# Designing a minibinder against a Parcubacteria phosphoesterase

The target is a phosphoesterase from the Parcubacteria group, and the sequence used here may cover just one domain of the protein.

Target sequence: MKIAIISDTHDNIPNIEKLLSFLKKEGIKTIIHCGDVCNIEVIKKLEENFKSKIYLTLGNADLREKIKQEIKNIKLFEDYGEIDIESLKIAFCHKPILAEKISQEKKYDFIFHGHTHKPWLKKNGNCIIANPGNLAGVVFKPTFAILDTETRKLSLKILEKI

Starting minibinder, 73 residues: MLTREELVELMQELNEEYGDDIINVAFFEKDDDEDFENALELAEEFLTYAYREGELTEEQYEEMIEAIEEYLQ

Predicted starting complex, target first:
């Protein structure tokens, strides 16, 4: 299956709408969000327009009180998330320091993070540690990643080119 | 007429001269042409940002940008 990896959406609703349209067109039914949603309207947009599973962790700018309520298709993780999908062990968090710490404590196939807004990939043995970049387009172009769980291929996408 | 491999070697040389990874060469281990071209566009953005922050000499910046632009036409 294919999984969308996104982060640092902030309040850029137009970019989120473009992403969701692409995911629908491609039949992608899982999102991992590495944090800094910042805006309750982004949460509502995701809930209303993506009927499949969303795994979300909180960033440093997120208002935790506003996100505490259970949301139908969103599974919320406060510090970092762990999921098993098709024999892959995946962790995700917001800050690169936590991603590095997690990589030293447990074995994962992938660890995703955000915060720096810069798309980046690092190999640590069999583990890939990756930042999909920021979807909001702050400093760097809006980007996201697609993981194919069958091939284990991680592709970085530029939002303006989809 | 740089090949994909020659372009990646120039990026590695820049990183070595800089003393850190200014360009993420792991992105260029892709088989897909679209993925490789996307990685080049992002490398240009990273180089431009680094140059504007005073982290690259004009020669380092212009030489690497010219190589990328020549590949992309």
């Amino acid at each position: 299956m294919k999984i969308a990896i996104i982060s640092d959406t902030h309040d850029n609703i137009p970019n989120i709408e473009k992403l969701l349209s692409f995911l629908k067109k491609e039949g992608i039914k899982t999102i991992i969000h590495c944090g800094d949603v910042c805006n309750i309207e982004v949460i509502k947009k995701l809930e209303e327009n993506f009927k499949s599973k969303i795994y979300l962790t909180l960033g440093n700018a997120d208002l935790r009180e506003k996100i505490k309520q259970e949301i139908k298709n969103i599974k919320l993780f406060e510090d970092y998330g762990e999921i098993d999908i098709e024999s892959l062990k995946i962790a995700f968090c917001h800050k690169p320091i936590l991603a590095e710490k997690i990589s030293q404590e447990k074995k994962y196939d992938f660890i995703f993070h955000g915060h720096t807004h810069k798309p980046w990939l690092k190999k640590n043995g069999n583990c890939i540690i990756a930042n999909p970049g920021n979807l909001a387009g702050v400093v760097f172009k809006p980007t996201f990643a697609i993981l194919d769980t069958e091939t284990r291929k991680l592709s970085l996408k530029i939002l303006e080119k989809i | 007429m740089l090949t994909r491999e020659e372009l990646v070697e120039l990026m590695q040389e820049l990183n070595e001269e800089y003393g850190d990874d200014i360009i993420n060469v792991a992105f260029f281990e892709k088989d897909d042409d679209e993925d490789f071209e996307n990685a080049l566009e992002l490398a240009e953005e990273f180089l431009t940002y680094a140059y504007r922050e005073g982290e690259l000499t004009e020669e380092q910046y212009e030489e690497m940008i010219e190589a990328i632009e020549e590949y992309l036409q």

The target's site takes in strand residues W120 to K123, T143 and K153 to I158, loop residues K118, P119 and V139 to K141, and K161 in a helix. The binder faces it with a loop and its second helix. Every residue numbered above 100 belongs to the target, and the rest to the binder.

All structures here are predictions, and each binding outcome is computed from their interfaces rather than measured. Each round mutates the reference, the best design up to that point, and is compared with it.

## 1. I23→L, E29→D, L42→P

In the binder's loop, I23 grazes target W120 and E29 forms a salt bridge with K123. L42, in the second helix, rests against target P119, L156 and I158. The mutant is predicted to bind more weakly and is set aside. L23 and D29 make no lasting contact, P42 keeps only P119, and binder N38 loses I158 and K161. Proline may distort the helix, though its share of the loss is not isolated.

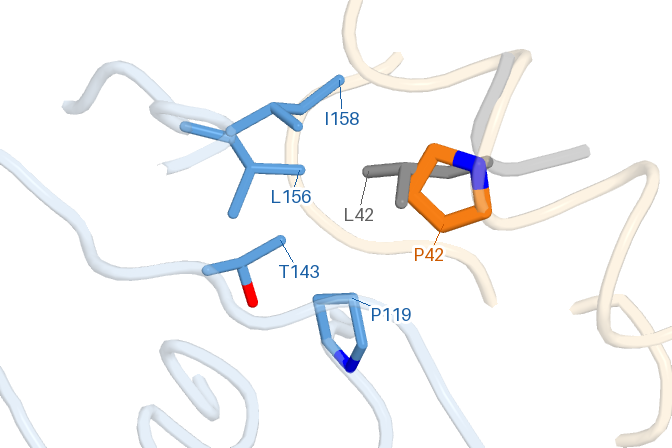
L42→P beside target P119, T143, L156 and I158, with the old side chain gray, the new one orange and target residues blue. Here and below, any dashes link polar atoms that lie close in one sampled model; only those that persist from model to model count as bonds in the text.

## 2. D32→L, N38→S, Y49→F

Loop residue D32 brushes target K153. On the helix, N38 touches I158 and hydrogen-bonds to K161, while Y49 lies against V139 and F140. The combination is computed to be unfavorable. F49 preserves the tyrosine's contacts and L32 skims S155, but S38 reaches only K161, and binder E41 also slips off I158. Thinner coverage of that hydrophobic side chain may be the cost.

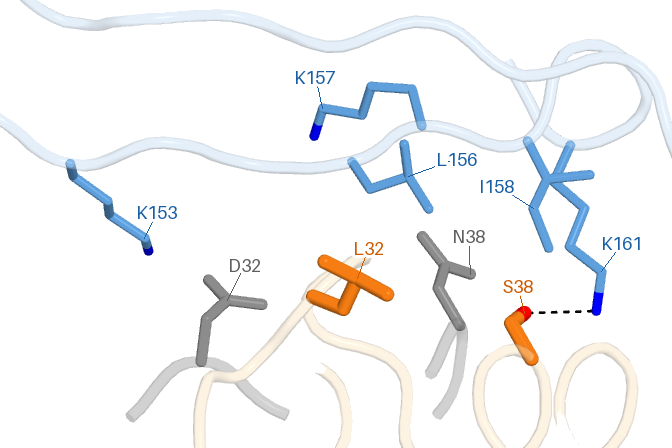
N38→S and D32→L near target K153, I158 and K161.

## 3. N24→V, F27→Y, E41→Q, F46→Y

In the loop, N24 touches target W120 and hydrogen-bonds to the L121 backbone, and F27 covers P119 to L121 and L156. On the helix, E41 pairs with K141 and K161 and touches I158, while F46 covers K118 to W120 and F140. Together these mutations are predicted to impair binding. V24 and Y27 hardly meet the target, Y46 loses W120, and Q41 retains just a hydrogen bond to K161. Lost charge pairing and a looser loop could both contribute.

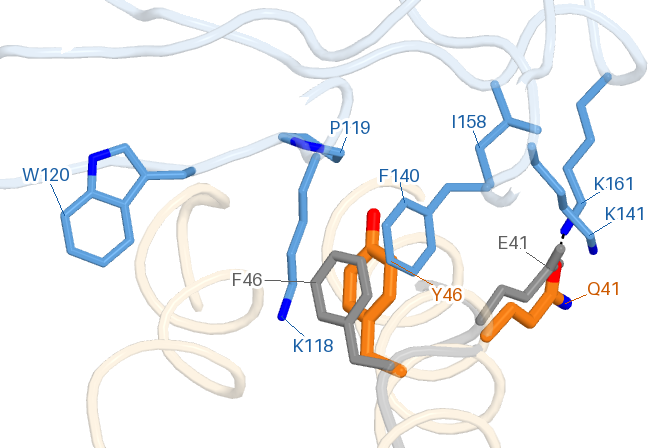
F46→Y and E41→Q with target P119, W120, F140, K141 and K161.

## 4. N24→S, A26→E, F27→Q

All three sit in the loop: N24 at target W120 and the L121 backbone, A26 just within reach of L121, and F27 across P119 to L121 and L156. This design is predicted to bind more tightly and becomes the reference. S24 keeps the asparagine's contacts, E26 lies along L121 and K123, and Q27 touches L121 and L156. Polar side chains and an added negative charge may suit this lysine-flanked strand, but no single mutation can take the credit.

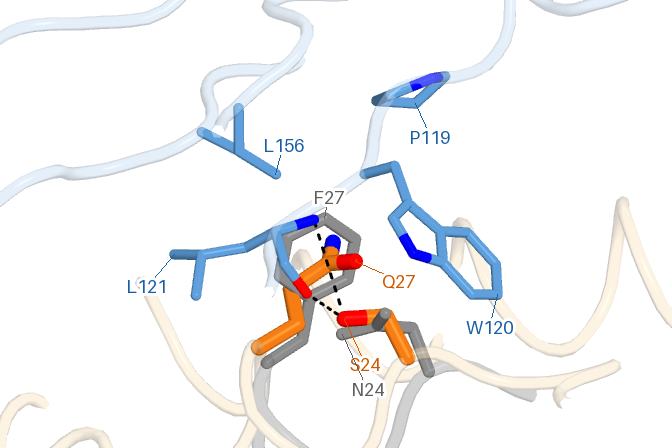
F27→Q and N24→S beside target P119, W120, L121 and L156.

## 5. I23→R, L42→V, E45→S

I23 lightly touches target W120, and L42 nestles among P119, K141, T143 and I158. One helical turn along, E45 lies against F140 and K141 and hydrogen-bonds to the K141 backbone. The result is computed to be strongly unfavorable. The binder shifts position, with R23 free of the target, V42 touching only P119 and S45 grazing F140. The shorter helix side chains probably cannot span the gap.

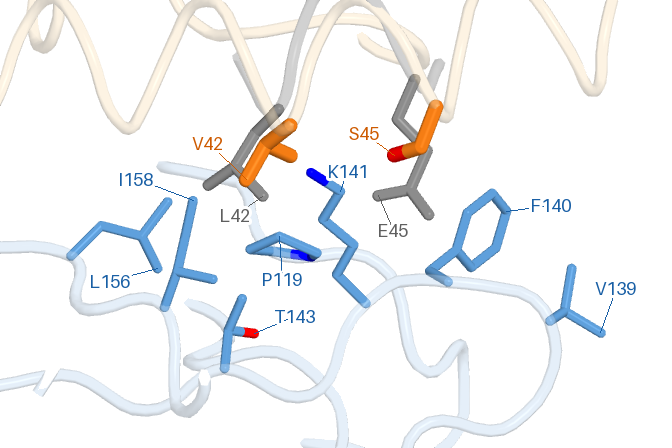
L42→V and E45→S with target P119, F140, K141, T143 and I158.

## 6. A39→K

A39, in the second helix, has no consistent contact with the target. Lysine here is predicted to impair binding severely, so alanine stays. K39 reaches target L156 and binder E26 gains a hydrogen bond to the K123 backbone, but E26 loses L121, K30 loses its bond to L154, and E41 loses I158. In this sequence, fitting the longer side chain seems to disturb contacts elsewhere.

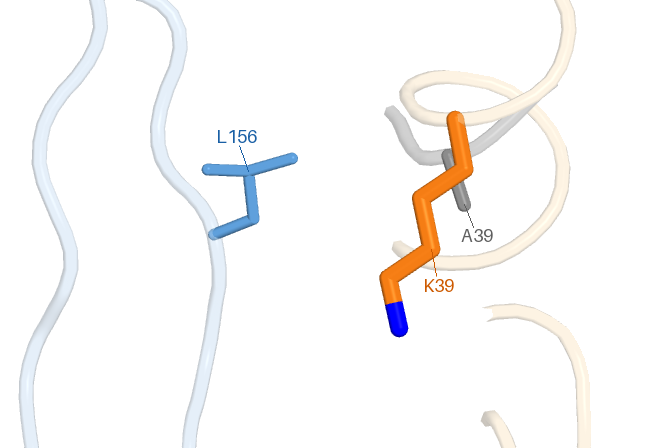
A39→K next to target L156.

## 7. D21→I, D35→R, L42→I

Loop residue D21 leans on target W120. In the helix, D35 forms salt bridges with K153 and K157 and hydrogen-bonds to S155, while L42 sits among P119, K141, T143 and I158. Much weaker binding is predicted, and the model cannot place the binder reliably. Reversing a charge beside target lysines is a plausible cause, although the isoleucines may also matter.

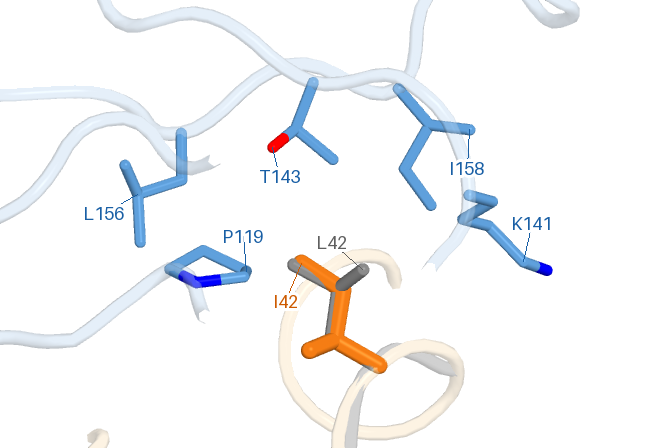
L42→I laid onto the earlier pose, among target P119, K141, T143, L156 and I158.

## 8. E45→R

Helix residue E45 contacts target F140 and K141, including the lysine's backbone. This single mutation is computed to be highly unfavorable. No dependable complex emerges. Arginine likely repels K141, and it cannot accept a hydrogen bond through its side chain as glutamate does.

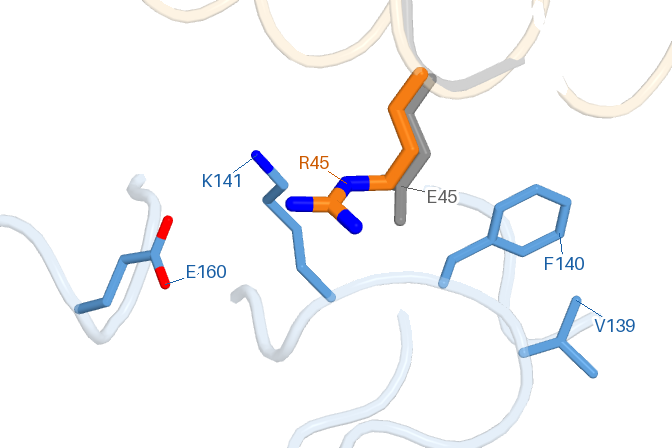
E45→R superimposed on the earlier pose, near target V139, F140, K141 and E160.

## 9. Q27→W

From the loop, Q27 touches target L121 and L156. With tryptophan, the binder is predicted to bind more weakly. W27 keeps both leucines and adds W120 and L154, so the contacts alone do not explain the loss. A bulky ring may be awkward for the loop to accommodate.

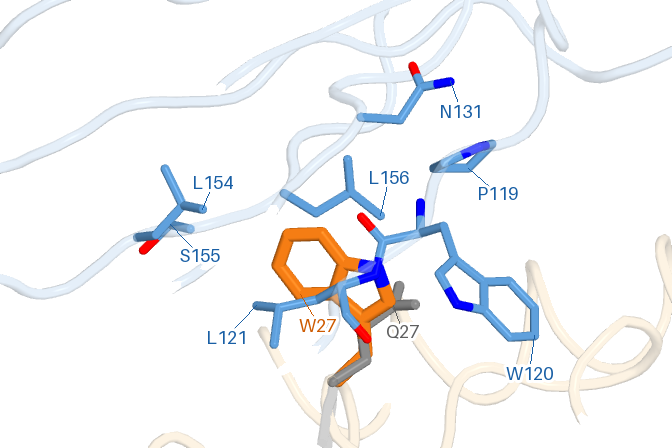
Q27→W with target W120, L121, L154 and L156.

## 10. Q27→Y

The reference still has Q27 against target L121 and L156. Tyrosine is predicted to impair binding. Y27 touches only L121, and binder D21 leaves W120, although I22 gains a backbone hydrogen bond to K118. Taken with tryptophan, this suggests that flexible glutamine fits here better than a large aromatic.

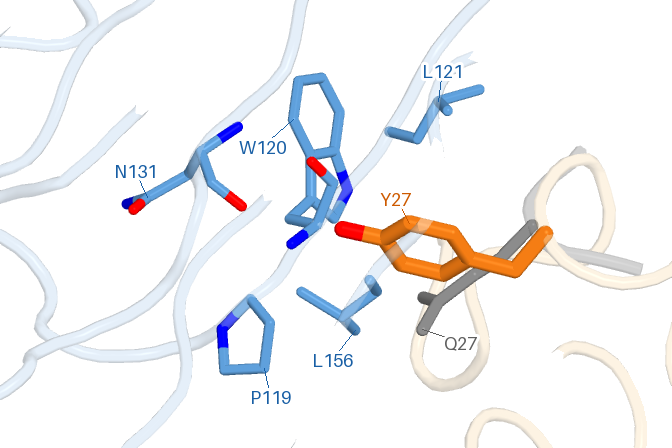
Q27→Y with target P119, W120, L121 and L156.

## 11. E26→G, K30→R, E41→R

In the loop, E26 lies along target L121 and K123, and K30 hydrogen-bonds to the L154 backbone. Helix residue E41 touches I158 and pairs with K161. The mutant is predicted to bind far more weakly, with no trustworthy placement. Removing two acids and pointing an arginine toward K161 probably spoils the charge match, and glycine may loosen the loop.

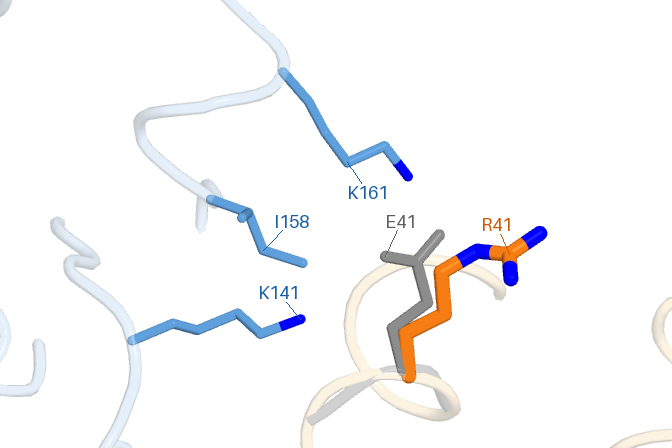
E41→R overlaid on the earlier pose, facing target K141, I158 and K161.

## 12. E45→W

E45 holds the helix against target F140 and K141 and bonds to the K141 backbone. A large drop in binding is predicted for tryptophan. W45 settles against K141, T143 and I158 without that hydrogen bond, and binder L42 loses T143. Added hydrophobic surface apparently cannot replace glutamate's polar interactions.

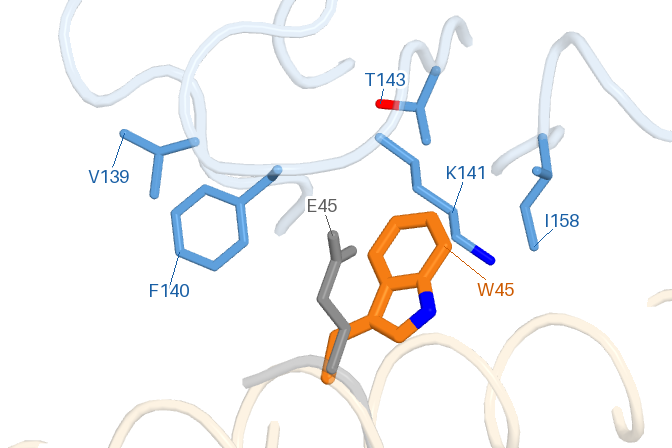
E45→W among target F140, K141, T143 and I158.

## 13. I23→L, S24→Y, D32→W, F46→L

Along the loop, I23 skims target W120, S24 touches W120 and bonds to the L121 backbone, and D32 pairs with K153. On the helix, F46 covers K118, P119 and F140. The set is computed to be very unfavorable and yields no reliable complex. Crowding at position 24 and loss of the acid at 32 are possible reasons, but the effects cannot be separated.

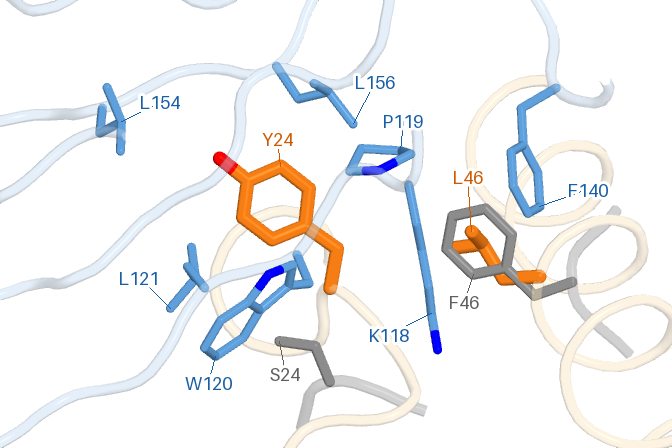
F46→L and S24→Y with target K118, P119, W120, L121 and F140.

## 14. K30→T

Loop residue K30 hydrogen-bonds to the backbone of target L154. Threonine is predicted to improve binding and is carried forward. T30 itself makes no persistent contact, but binder Q27 gains a hydrogen bond to the P119 backbone, D32 lies against K153 and F46 reaches W120, while L42 loses T143. Removing a long, positive side chain may let the loop settle more comfortably against a lysine-rich surface.

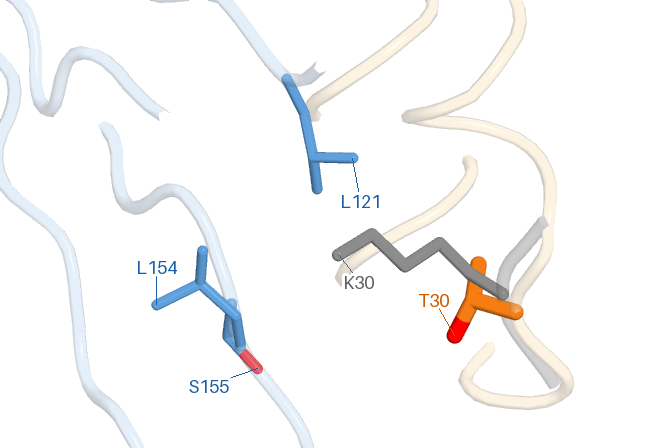
K30→T near target L121, L154 and S155.

## 15. D32→E, E41→R, L42→R, E45→Q

D32 pairs with target K153 from the loop. Along the helix, E41 pairs with K141 and K161, L42 touches P119 and I158, and E45 bonds to the K141 backbone. These mutations are predicted to impair binding greatly, leaving the binder's position uncertain. The helix trades negative charge for positive opposite target lysines and loses a hydrophobic contact, either of which could be responsible.

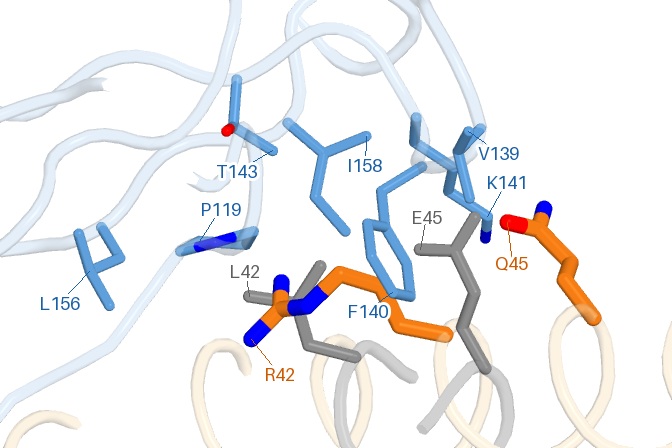
L42→R and E45→Q laid onto the earlier pose, by target P119, F140, K141 and I158.

## 16. E29→N

E29, in the loop, forms a salt bridge with target K123. Predicted binding is essentially unchanged, and the reference keeps glutamate. N29 makes no regular contact, so the bridge appears dispensable, perhaps because water competes for both charges.

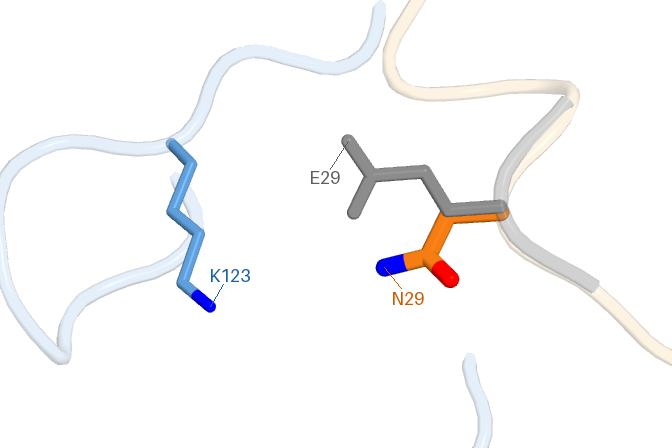
E29→N near target K123.

## 17. L7→M, V8→K, A39→K, F46→I

L7 and V8 in the first helix and A39 in the second make no sustained target contact. F46 covers target K118 to W120 and F140. The combination is computed to be favorable and becomes the reference. M7 and K8 stay clear of the target, K39 touches L156, and I46 keeps K118 and F140. Binder D20 and D21 gain backbone hydrogen bonds to W120 and K118 respectively, though some loop contacts with W120, L121 and L156 disappear.

The smaller residue at 46 may make room for the loop, but this is not isolated. A39→K was strongly unfavorable in the round 6 prediction, so either T30 and the accompanying mutations accommodate it, or other gains outweigh its cost.

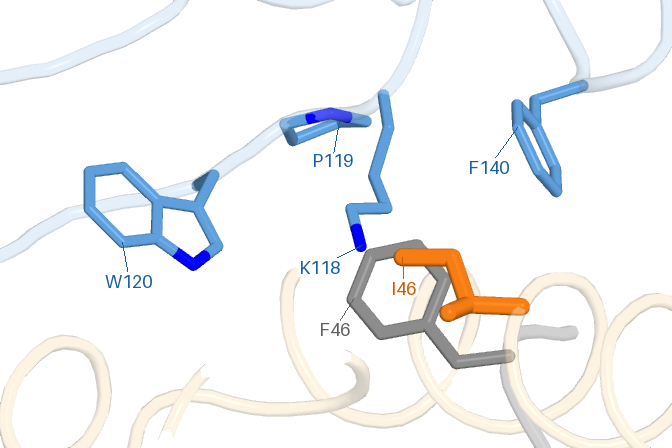
F46→I beside target K118, P119, W120 and F140.

## 18. L42→F

Helix residue L42 now sits among target P119, K141, T143, L156 and I158. The phenylalanine variant is predicted to bind much more weakly. The model finds no convincing arrangement, which suggests that a hollow shaped for leucine cannot take the wider, rigid ring.

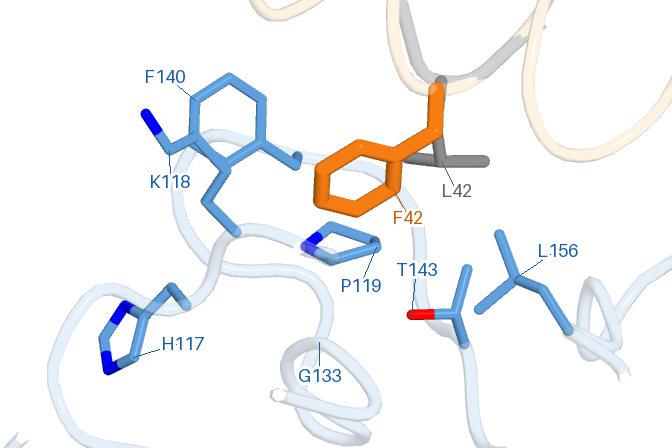
L42→F superimposed on the earlier pose, with target P119, F140, T143 and L156.

## 19. D21→E, S24→N, Q27→A, D31→E

All four lie in the loop. D21 makes a backbone hydrogen bond to target K118, S24 and Q27 engage W120 and L121, and D31 pairs with K153. The outcome is computed to be strongly unfavorable. The binder moves: E21 rests on W120, N24 keeps the serine's contacts, and A27 and E31 only graze L121 and K153. Binder D20 and I22 lose their backbone bonds, suggesting that even conservative swaps, combined with a trimmed Q27, can upset the loop's fit.

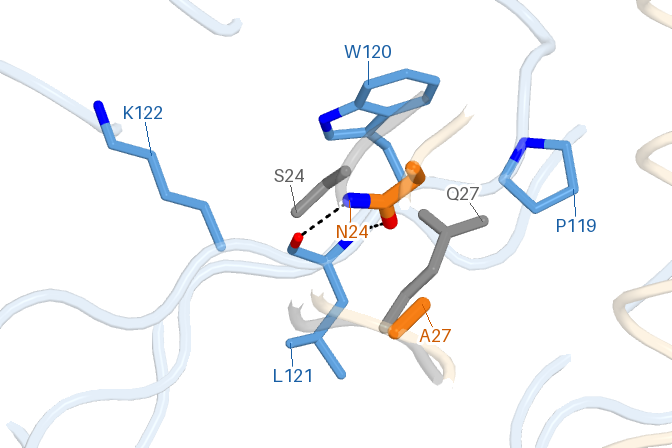
S24→N and Q27→A along target P119, W120, L121 and K122.

## The final design

The best design comes from round 17 and carries L7→M, V8→K, N24→S, A26→E, F27→Q, K30→T, A39→K and F46→I. It is predicted to bind far more tightly than the starting binder, with a confidently modelled interface.

Final sequence: MLTREEMKELMQELNEEYGDDIISVEQFETDDDEDFENKLELAEEILTYAYREGELTEEQYEEMIEAIEEYLQ

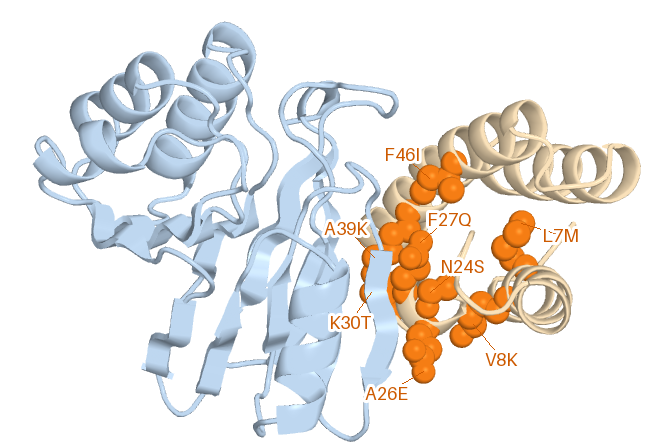
The final complex, with the target pale blue, the binder pale orange and side chains that differ from the start as orange spheres.

## What the predictions favor

The predictions favor a hydrophobic center bordered by acids. Binder L42 fills the hollow around target P119, L156 and I158, and every design replacing it fares worse, though only phenylalanine is tested alone. I46 and Y49 cover the region around target F140. Glutamate suits position 45 beside target K141, while binder E41, D31 and D20 pair with other lysines around the site as well as K141.

The loop does best with small or flexible polar residues, such as S24, E26, Q27 and T30, and with backbone hydrogen bonds from binder positions 20 to 22 to target K118 and W120. Binder D35 and N38 hold the strand at target S155 to I158. The E29 salt bridge appears optional, and K39 appears acceptable only in the company of other mutations.

The changes to avoid are large aromatics at binder positions 27, 42 and 45, arginine at 45 and probably at 35 and 41, and combinations that shorten the helix's contacting side chains.